The target is a DUF6508 domain-containing protein from Pseudomonas.

Target sequence: MSSTISNNDLSIILTAAPDFKRLKVAGSLDKAWRQTLWLFLHVLYQQGFVLSFDWQAEFAGKEKDLADVGALRVMSLEGVRKVLTAHVRMDRLCEGHLNSIAESGYLEQLVERLNVLRS

Starting nanobody, numbered sequentially along the chain: QVQLQESGGGLVQPGGSLRLSCAASGDVPSILIMGWYRQSPGKQRELVATIDVGGDTDHVYSVKGRFTISRENAKNAWYLQMNSLKPEDTGVYYCHARVLTGGESWGQGTQVTVSS

Here is the predicted structure of the unmutated complex.
């Protein structure tokens, strides 16, 4: 399917986003919290948000850009999709990666940028 | 529920090739991510490669360029093509599925031995 993502797709994704306020109460390894992250991942795949590209080549030597909160404030939808895709695909290779990004607050910032980008 | 059955393991000399197969049955449409893991003697089980519903693959560095994960939807089958095998690739290889609800299923494993 096309890589284009609609405002309706973004609304579905944002509705599935984790409740980050509850992360601090439940702890990082809470089973229910990991289930919430998995449901979010499922919706990302369902809506075609996860991009097909060589994320390892694109971010080689630029790993700090994958956690740069300042850059998110001006990042395009395509840019946010690439960064989030890189984290999703990295989590497939490194168990617990998305939990770590959620604990650092970076995942919340990604989701907030998507909310701003939805017109 | 998803059931997984691996096959294709065996003994091979260094530099050789093997193709592992994973047949899935049960609630196959619920599978979101398939993977191959391996467990070498005395080590923890480690990821080798993954493939998602869109067909995008990711391989760990130690096998990138030598191993290729793939799928054949018509047969509910997934494969791991292993080329340029090394003694350190020796281990039990497991097919793994993660489903829509976050649950996981594992196969019973197939032995791969790379020895001169």
């Amino acid at each position: 399917m096309s890589s284009t993502i609609s405002n309706n797709d973004l609304s579905i994704i944002l509705t599935a986003a984790p409740d980050f306020k509850r992360l601090k109460v439940a702890g990082s390894l809470d089973k229910a919290w990991r289930q919430t992250l998995w449901l979010f991942l499922h919706v990302l795949y369902q809506q075609g948000f996860v991009l097909s590209f060589d994320w390892q080549a694109e971010f080689a030597g630029k790993e700090k850009d994958l956690a740069d909160v300042g850059a998110l404030r001006v990042m395009s939808l395509e840019g946010v999709r690439k960064v989030l895709t890189a984290h999703v695909r990295m989590d497939r290779l490194c168990e617990g990666h998305l939990n770590s990004i959620a604990e650092s607050g970076y995942l919340e910032q990604l989701v907030e940028r998507l909310n701003v980008l939805r017109s | 529920q998803v059931q997984l059955q691996e096959s294709g393991g065996g003994l091979v000399q260094p530099g050789g090739s093997l193709r592992l197969s994973c047949a899935a049955s049960g609630d196959v449409p619920s599978i979101l991510i398939m993977g191959w893991y391996r467990q070498s003697p005395g080590k923890q089980r480690e990821l080798v490669a993954t493939i998602d519903v869109g067909g995008d693959t990711d391989h760990v560095y130690s096998v990138k360029g030598r191993f290729t994960i793939s799928r054949e939807n018509a047969k509910n089958a997934w494969y791991l093509q292993m080329n340029s095998l090394k003694p350190e690739d020796t281990g039990v290889y497991y097919c793994h599925a993660r489903v829509l609800t976050g649950g996981e299923s594992w196969g019973q494993g197939t032995q791969v031995t790379v020895s001169s």

All structures here are computed, and every statement about binding comes from assessing those models rather than from measurement.

The first variant carries D58W in the nanobody's CDR2 and is predicted to bind worse than the starting design. A small acidic side chain gives way to a large aromatic one, but neither molecule is placed reliably on the target, so contacts cannot explain the difference. The starting sequence remains the working design.

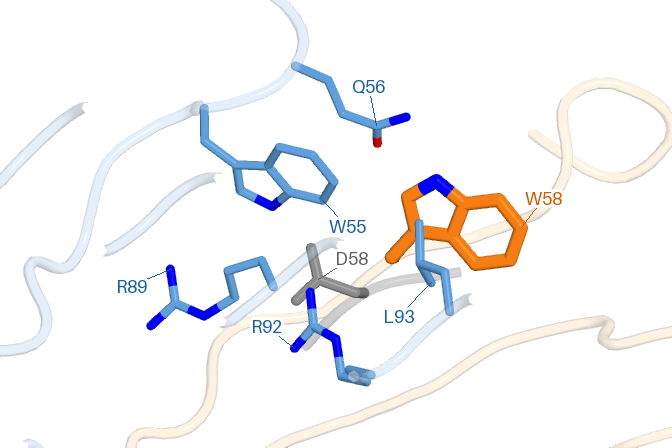
D58W near target W55, Q56, R89, R92 and L93, with the old side chain in gray, the new one in orange and target residues in blue. Each close-up shows one of several predicted models, with close polar atoms joined by dashes; the text counts only contacts that most of the models share.

With D58P at the same position, computed binding goes down. Proline removes the charge and restricts the backbone, though with the binding mode still uncertain, neither effect can be singled out.

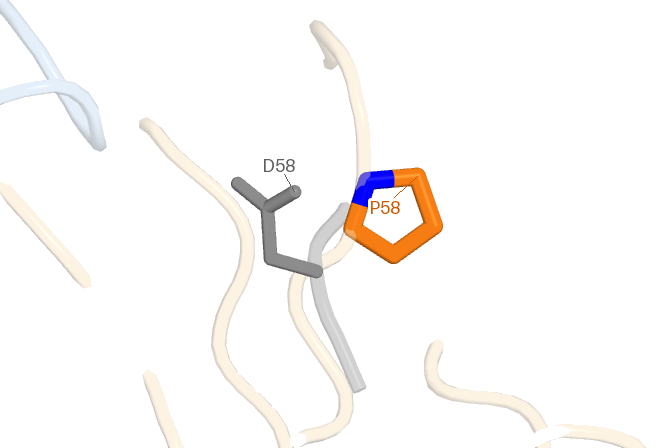
D58P, with the old binder laid onto the new pose and no target residue close enough to draw.

A variant combining L32I in CDR1 with T50I and T57M in CDR2 comes out behind in the prediction. It reshapes one hydrophobic side chain and replaces two hydroxyl-bearing ones with nonpolar groups. No dependable complex emerges to show which change matters.

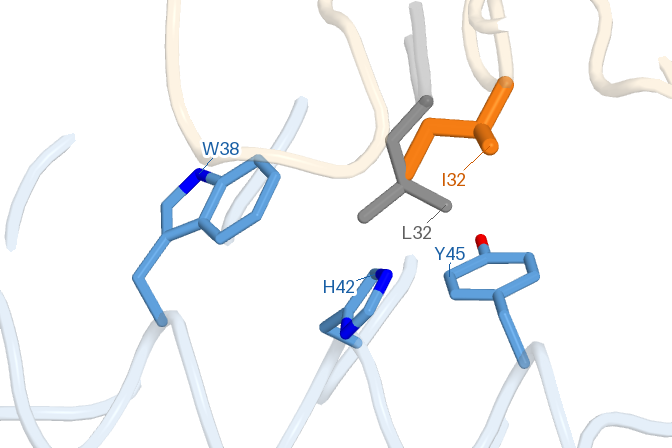
L32I beside target W38, H42 and Y45.

V99I, in CDR3, leaves computed binding about the same. Isoleucine adds only one carbon to valine, and the nanobody's placement stays unresolved. The mutation is not kept.

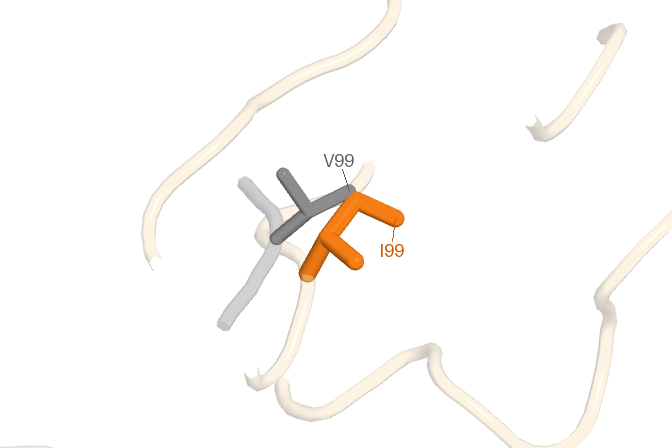
V99I, with no target residue close enough to draw.

G54I, in CDR2, is predicted to bind far better. The nanobody now takes up a well-defined position, with I54 resting against target Y45, in a helix, and V50, in a loop. Glycine has no side chain to offer these residues, whereas isoleucine can cover their nonpolar surfaces and may anchor the whole of CDR2. This variant becomes the working design.

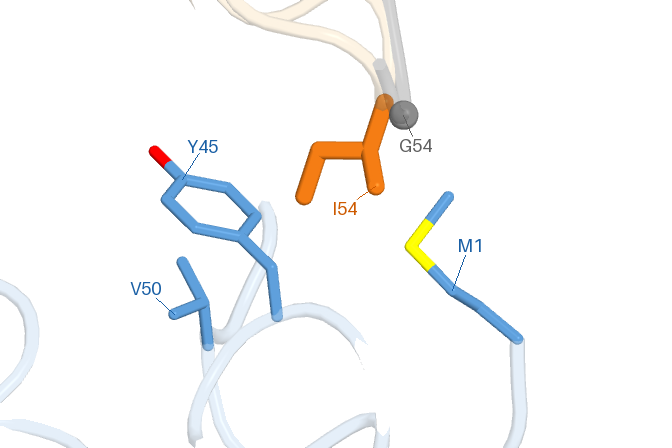
G54I with target M1, Y45 and V50.

The next variant adds T50A and D56N in CDR2 and L100Q in CDR3, and it comes out ahead in the prediction. Binder T50 hydrogen-bonds to target R92, while the smaller alanine simply lies against it. Binder D56 forms a salt bridge with target R89 and a backbone hydrogen bond to R92. Asparagine gives these up, keeps the hydrogen bond to target S52 and the packing against S52 and R89, and gains a hydrogen bond to the backbone of target L51. Its amide can donate as well as accept hydrogen bonds, which may suit this loop.

In CDR3, Q100 does what leucine does, meeting target H42 and making a backbone hydrogen bond to target W38. The gain cannot be assigned to any one mutation, and all three enter the working design.

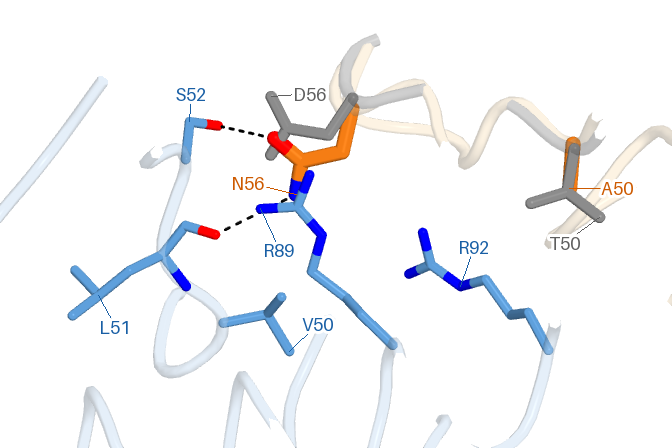
D56N and T50A among target V50, L51, S52, R89 and R92.

Together, L32F, D52G and T101P make a far poorer predicted binder. In the working design, L32 of CDR1 nestles against target W38, H42 and Y45. D52 of CDR2 hydrogen-bonds to Y45 and forms a salt bridge with target R92, and T101 of CDR3 makes a backbone hydrogen bond to target Q35. The variant has no reliable placement. Phenylalanine may crowd the aromatic residues, glycine removes the carboxylate, and proline lacks a backbone NH, so any of the three could be responsible.

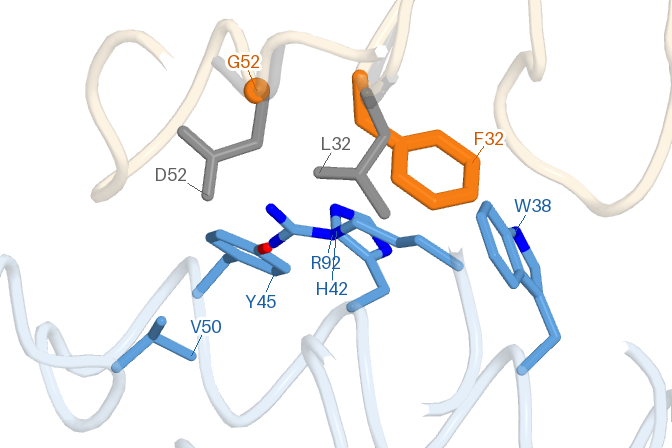
L32F and D52G, laid onto the earlier design's pose, with target W38, H42, Y45, V50 and R92.

Computed binding goes down sharply with L32I, V53F and D58I, and the model no longer settles on a complex. The first two mutations alter binder side chains that lie against target Y45. The third removes an aspartate that hydrogen-bonds to target W55 and forms salt bridges with R89 and R92. Putting a hydrocarbon beside those arginines is a plausible cost, although this variant does not separate it from the changes in shape.

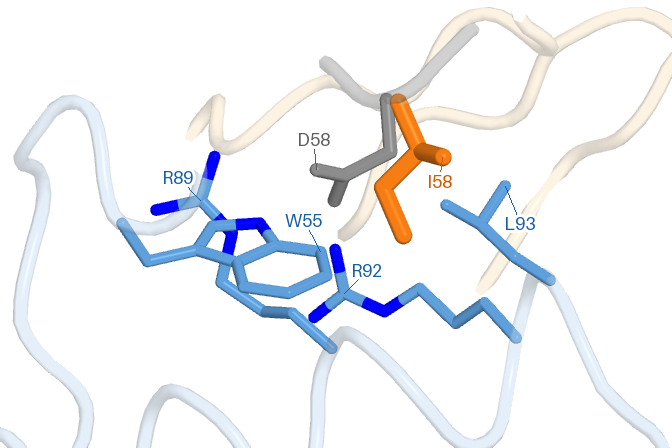
D58I, laid onto the earlier design's pose, with target W55, R89, R92 and L93.

The reversion I54G is predicted to bind far worse. Packing against target Y45 and V50 disappears, and the neighbors suffer too: binder D52 loses its hydrogen bond to Y45, and binder N56 loses its hold on the target's L51 backbone and R89. Binder Y61 now meets target Q56, and binder K64 forms a salt bridge with target D54, but these do not compensate. The isoleucine appears to hold the surrounding polar groups in position as well as making its own contacts.

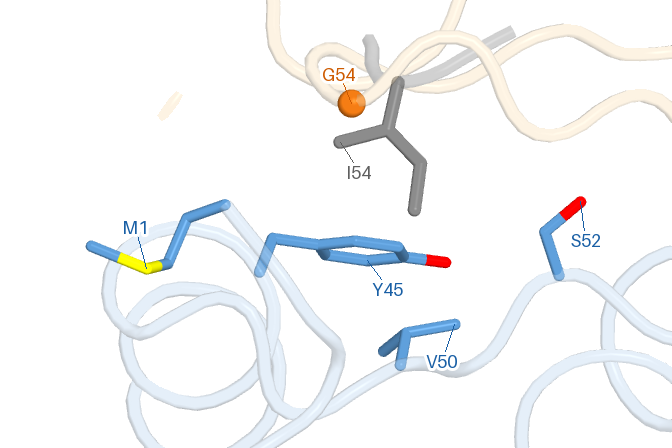
I54G with target M1, Y45, V50 and S52.

A variant with I33M, I54T and R98K, one mutation in each CDR, falls far behind in the prediction. Binder I33 touches both W38 and R92 of the target, whereas methionine retains only R92. Threonine at 54 loses target V50 and only grazes Y45. Lysine at 98 lies against W38, as arginine does. Reduced hydrophobic packing at 33 and 54 is a likely cause, with the share of each unknown.

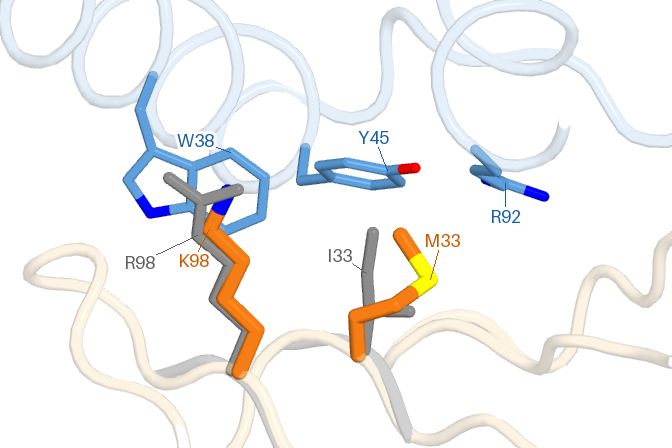
I33M and R98K near target W38, Y45 and R92.

R98Y alone yields a much poorer predicted binder. Tyrosine still contacts target W38, but nearby binder Q100 loses its backbone hydrogen bond to that tryptophan. A rigid ring in place of a long, flexible, charged side chain may shift CDR3 enough to disturb the bond. Keeping a contact at the mutated position does not guarantee that the rest of the loop keeps its own.

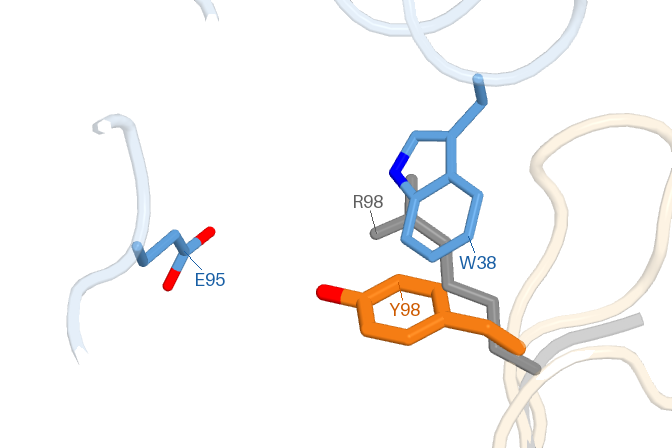
R98Y with target W38 and E95.

For D52S in the nanobody, computed binding goes down steeply. The aspartate links two parts of the target, hydrogen-bonding to Y45 and pairing with the positive charge of R92. With the shorter, neutral serine, the nanobody docks differently and residue 52 ends up against target T15. This suggests that the carboxylate helps to specify the binding orientation.

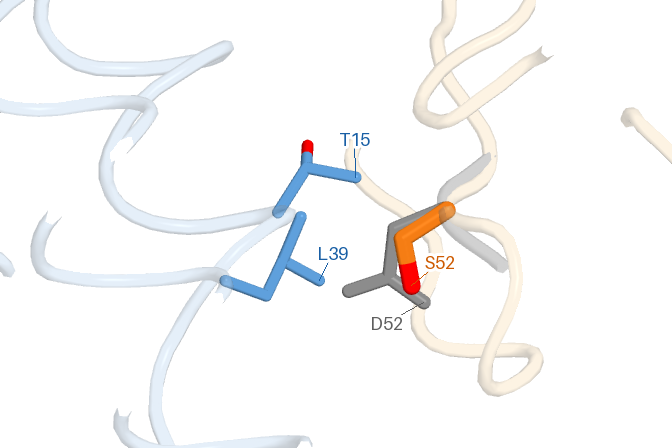
D52S with target T15 and L39, the old binder laid onto the new pose.

The combination of L32F, I54F and G102I is predicted to bind much worse, and its position on the target is uncertain. All three mutations add bulk. Binder L32 and I54 already fit against target Y45 and its neighbors, while G102 in CDR3 only skims target Q35 and W38. Crowding is a reasonable explanation, but it cannot be traced to one site.

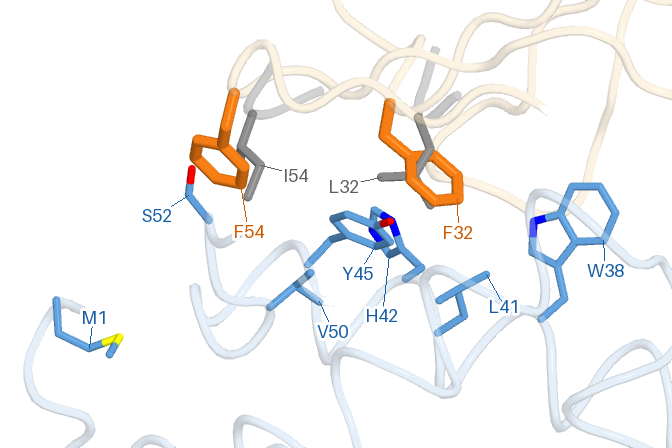
L32F and I54F with target M1, W38, L41, H42, Y45, V50 and S52.

D58V comes out far behind in the prediction, without a trustworthy binding mode. Valine might suit nearby target L93, but it can replace neither the aspartate's hydrogen bond to W55 nor its salt bridges with R89 and R92. Because this is a single mutation, it supports the inference that binder position 58 needs a polar, probably acidic, side chain.

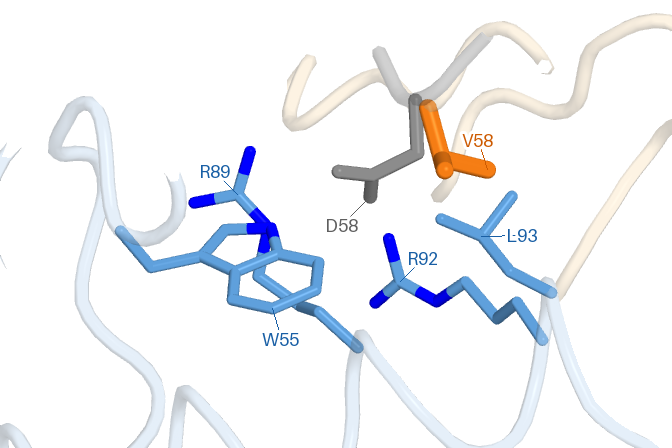
D58V, laid onto the earlier design's pose, with target W55, R89, R92 and L93.

I54M is a poorer predicted binder than the working design. Methionine keeps the contact with target Y45 but misses V50, and binder N56 loses its hydrogen bond to the target's L51 backbone. Hydrophobicity alone seems insufficient: a flexible, unbranched chain may brace CDR2 against the target loop less well than isoleucine does.

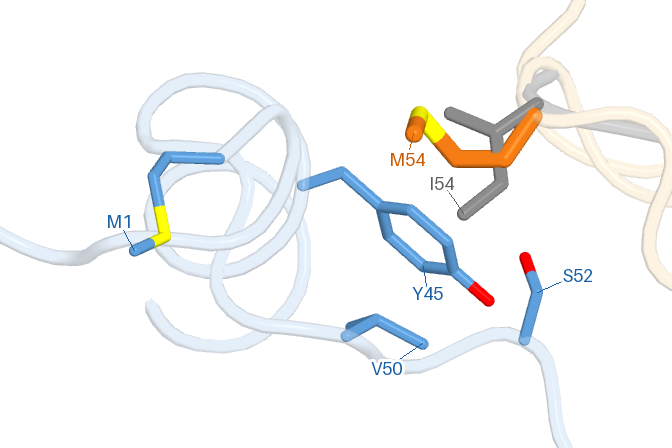
I54M with target M1, Y45, V50 and S52.

With I54T on its own, computed binding goes down a long way. Threonine makes only glancing contact with target Y45 and none with V50, and a new salt bridge between binder K64 and target D54 does not make up the loss. It branches as isoleucine does but is smaller and polar, so nonpolar bulk probably matters as well as shape. This mutation could also account for much of the decline seen when it accompanies I33M and R98K.

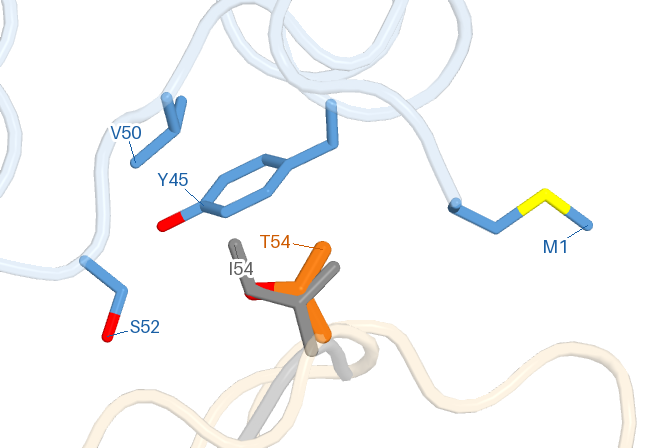
I54T with target M1, Y45, V50 and S52.

D58E is predicted to bind better. Glutamate preserves the hydrogen bond to target W55, the salt bridge with R89 and the packing against R89 and L93, and it now also lies along W55 and R92. There are costs: the salt bridge from 58 to R92 is gone, binder D52 no longer rests against R92, and binder T57 loses a backbone hydrogen bond to R89. The extra methylene probably lets the side chain fill this site more fully while retaining the charge that tryptophan, proline, isoleucine and valine all lack. D58E joins the working design.

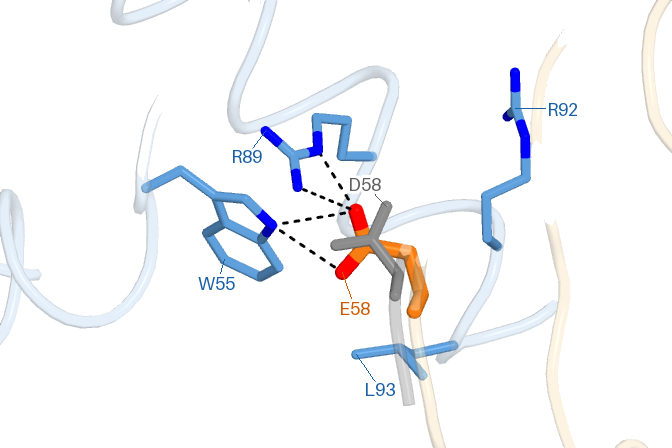
D58E with target W55, R89, R92 and L93.

A variant carrying L32P, R98Q and T101N is predicted to bind far worse. Proline at 32 keeps target H42 and Y45 but loses W38. Glutamine at 98 stays against W38 and adds a hydrogen bond to H42, while asparagine at 101 gives up the backbone hydrogen bond to target Q35 and only brushes L39.

Elsewhere, binder I33 moves from target W38 and R92 to Y45, and binder V99 loses its backbone hydrogen bond to W38. Binder D52 regains its packing against R92, and E58 forms a salt bridge with it. The weakened grip on W38 may outweigh these gains, though no single mutation can be blamed.

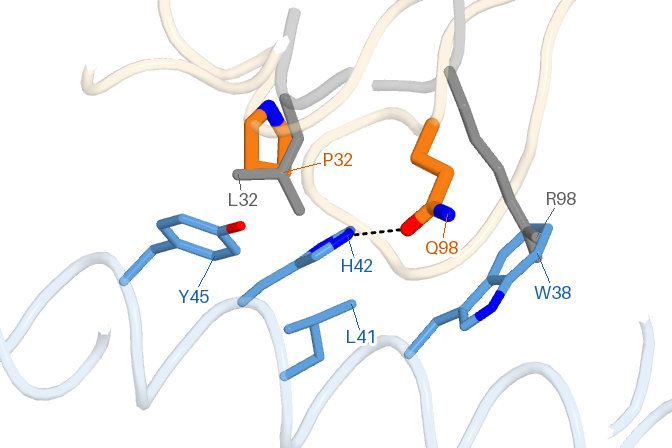
L32P and R98Q with target W38, L41, H42 and Y45.

The best design overall therefore carries T50A, G54I, D56N, D58E and L100Q. It is predicted to bind far better than the starting nanobody, and its interface is modelled with confidence.

Final sequence: QVQLQESGGGLVQPGGSLRLSCAASGDVPSILIMGWYRQSPGKQRELVAAIDVIGNTEHVYSVKGRFTISRENAKNAWYLQMNSLKPEDTGVYYCHARVQTGGESWGQGTQVTVSS

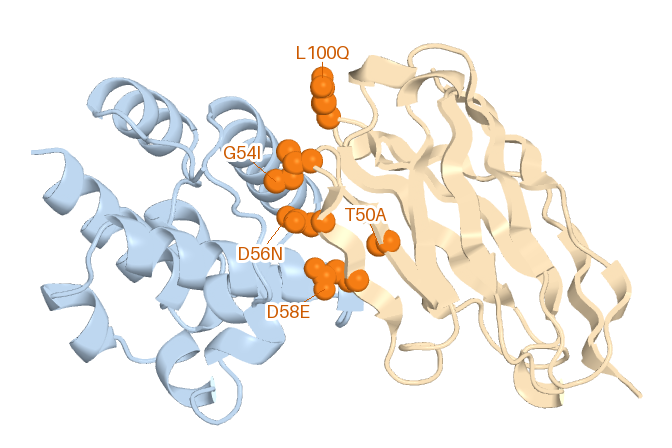
The final complex, with the target in pale blue, the binder in pale orange and the side chains that differ from the start as orange spheres.

Against this target, the predictions favor a CDR2 that combines close hydrophobic packing with well-placed polar groups. Binder position 54 is best served by isoleucine, spanning target Y45 and V50. Position 52 favors aspartate, which hydrogen-bonds to Y45, and position 58 favors an acid, with glutamate preferred among target W55, R89, R92 and L93. Asparagine at 56 fits the target loop at L51 and S52, although its benefit is seen only alongside two other mutations.

The other loops cover the target helix from Q35 to Y45. Here the predictions favor retaining the aliphatic L32 and I33, on the evidence of combined mutations only, and R98 against target W38, together with the backbone hydrogen bonds from binder residues 99 to 101 to W38 and Q35. The framework adds L47 against target L93 and K64 hydrogen-bonded to target Q56. The changes to avoid are smaller, polar or unbranched residues at 54, loss of the acid at 52 or 58, tyrosine at 98, and combinations that add bulk around target Y45 or draw the loops away from W38.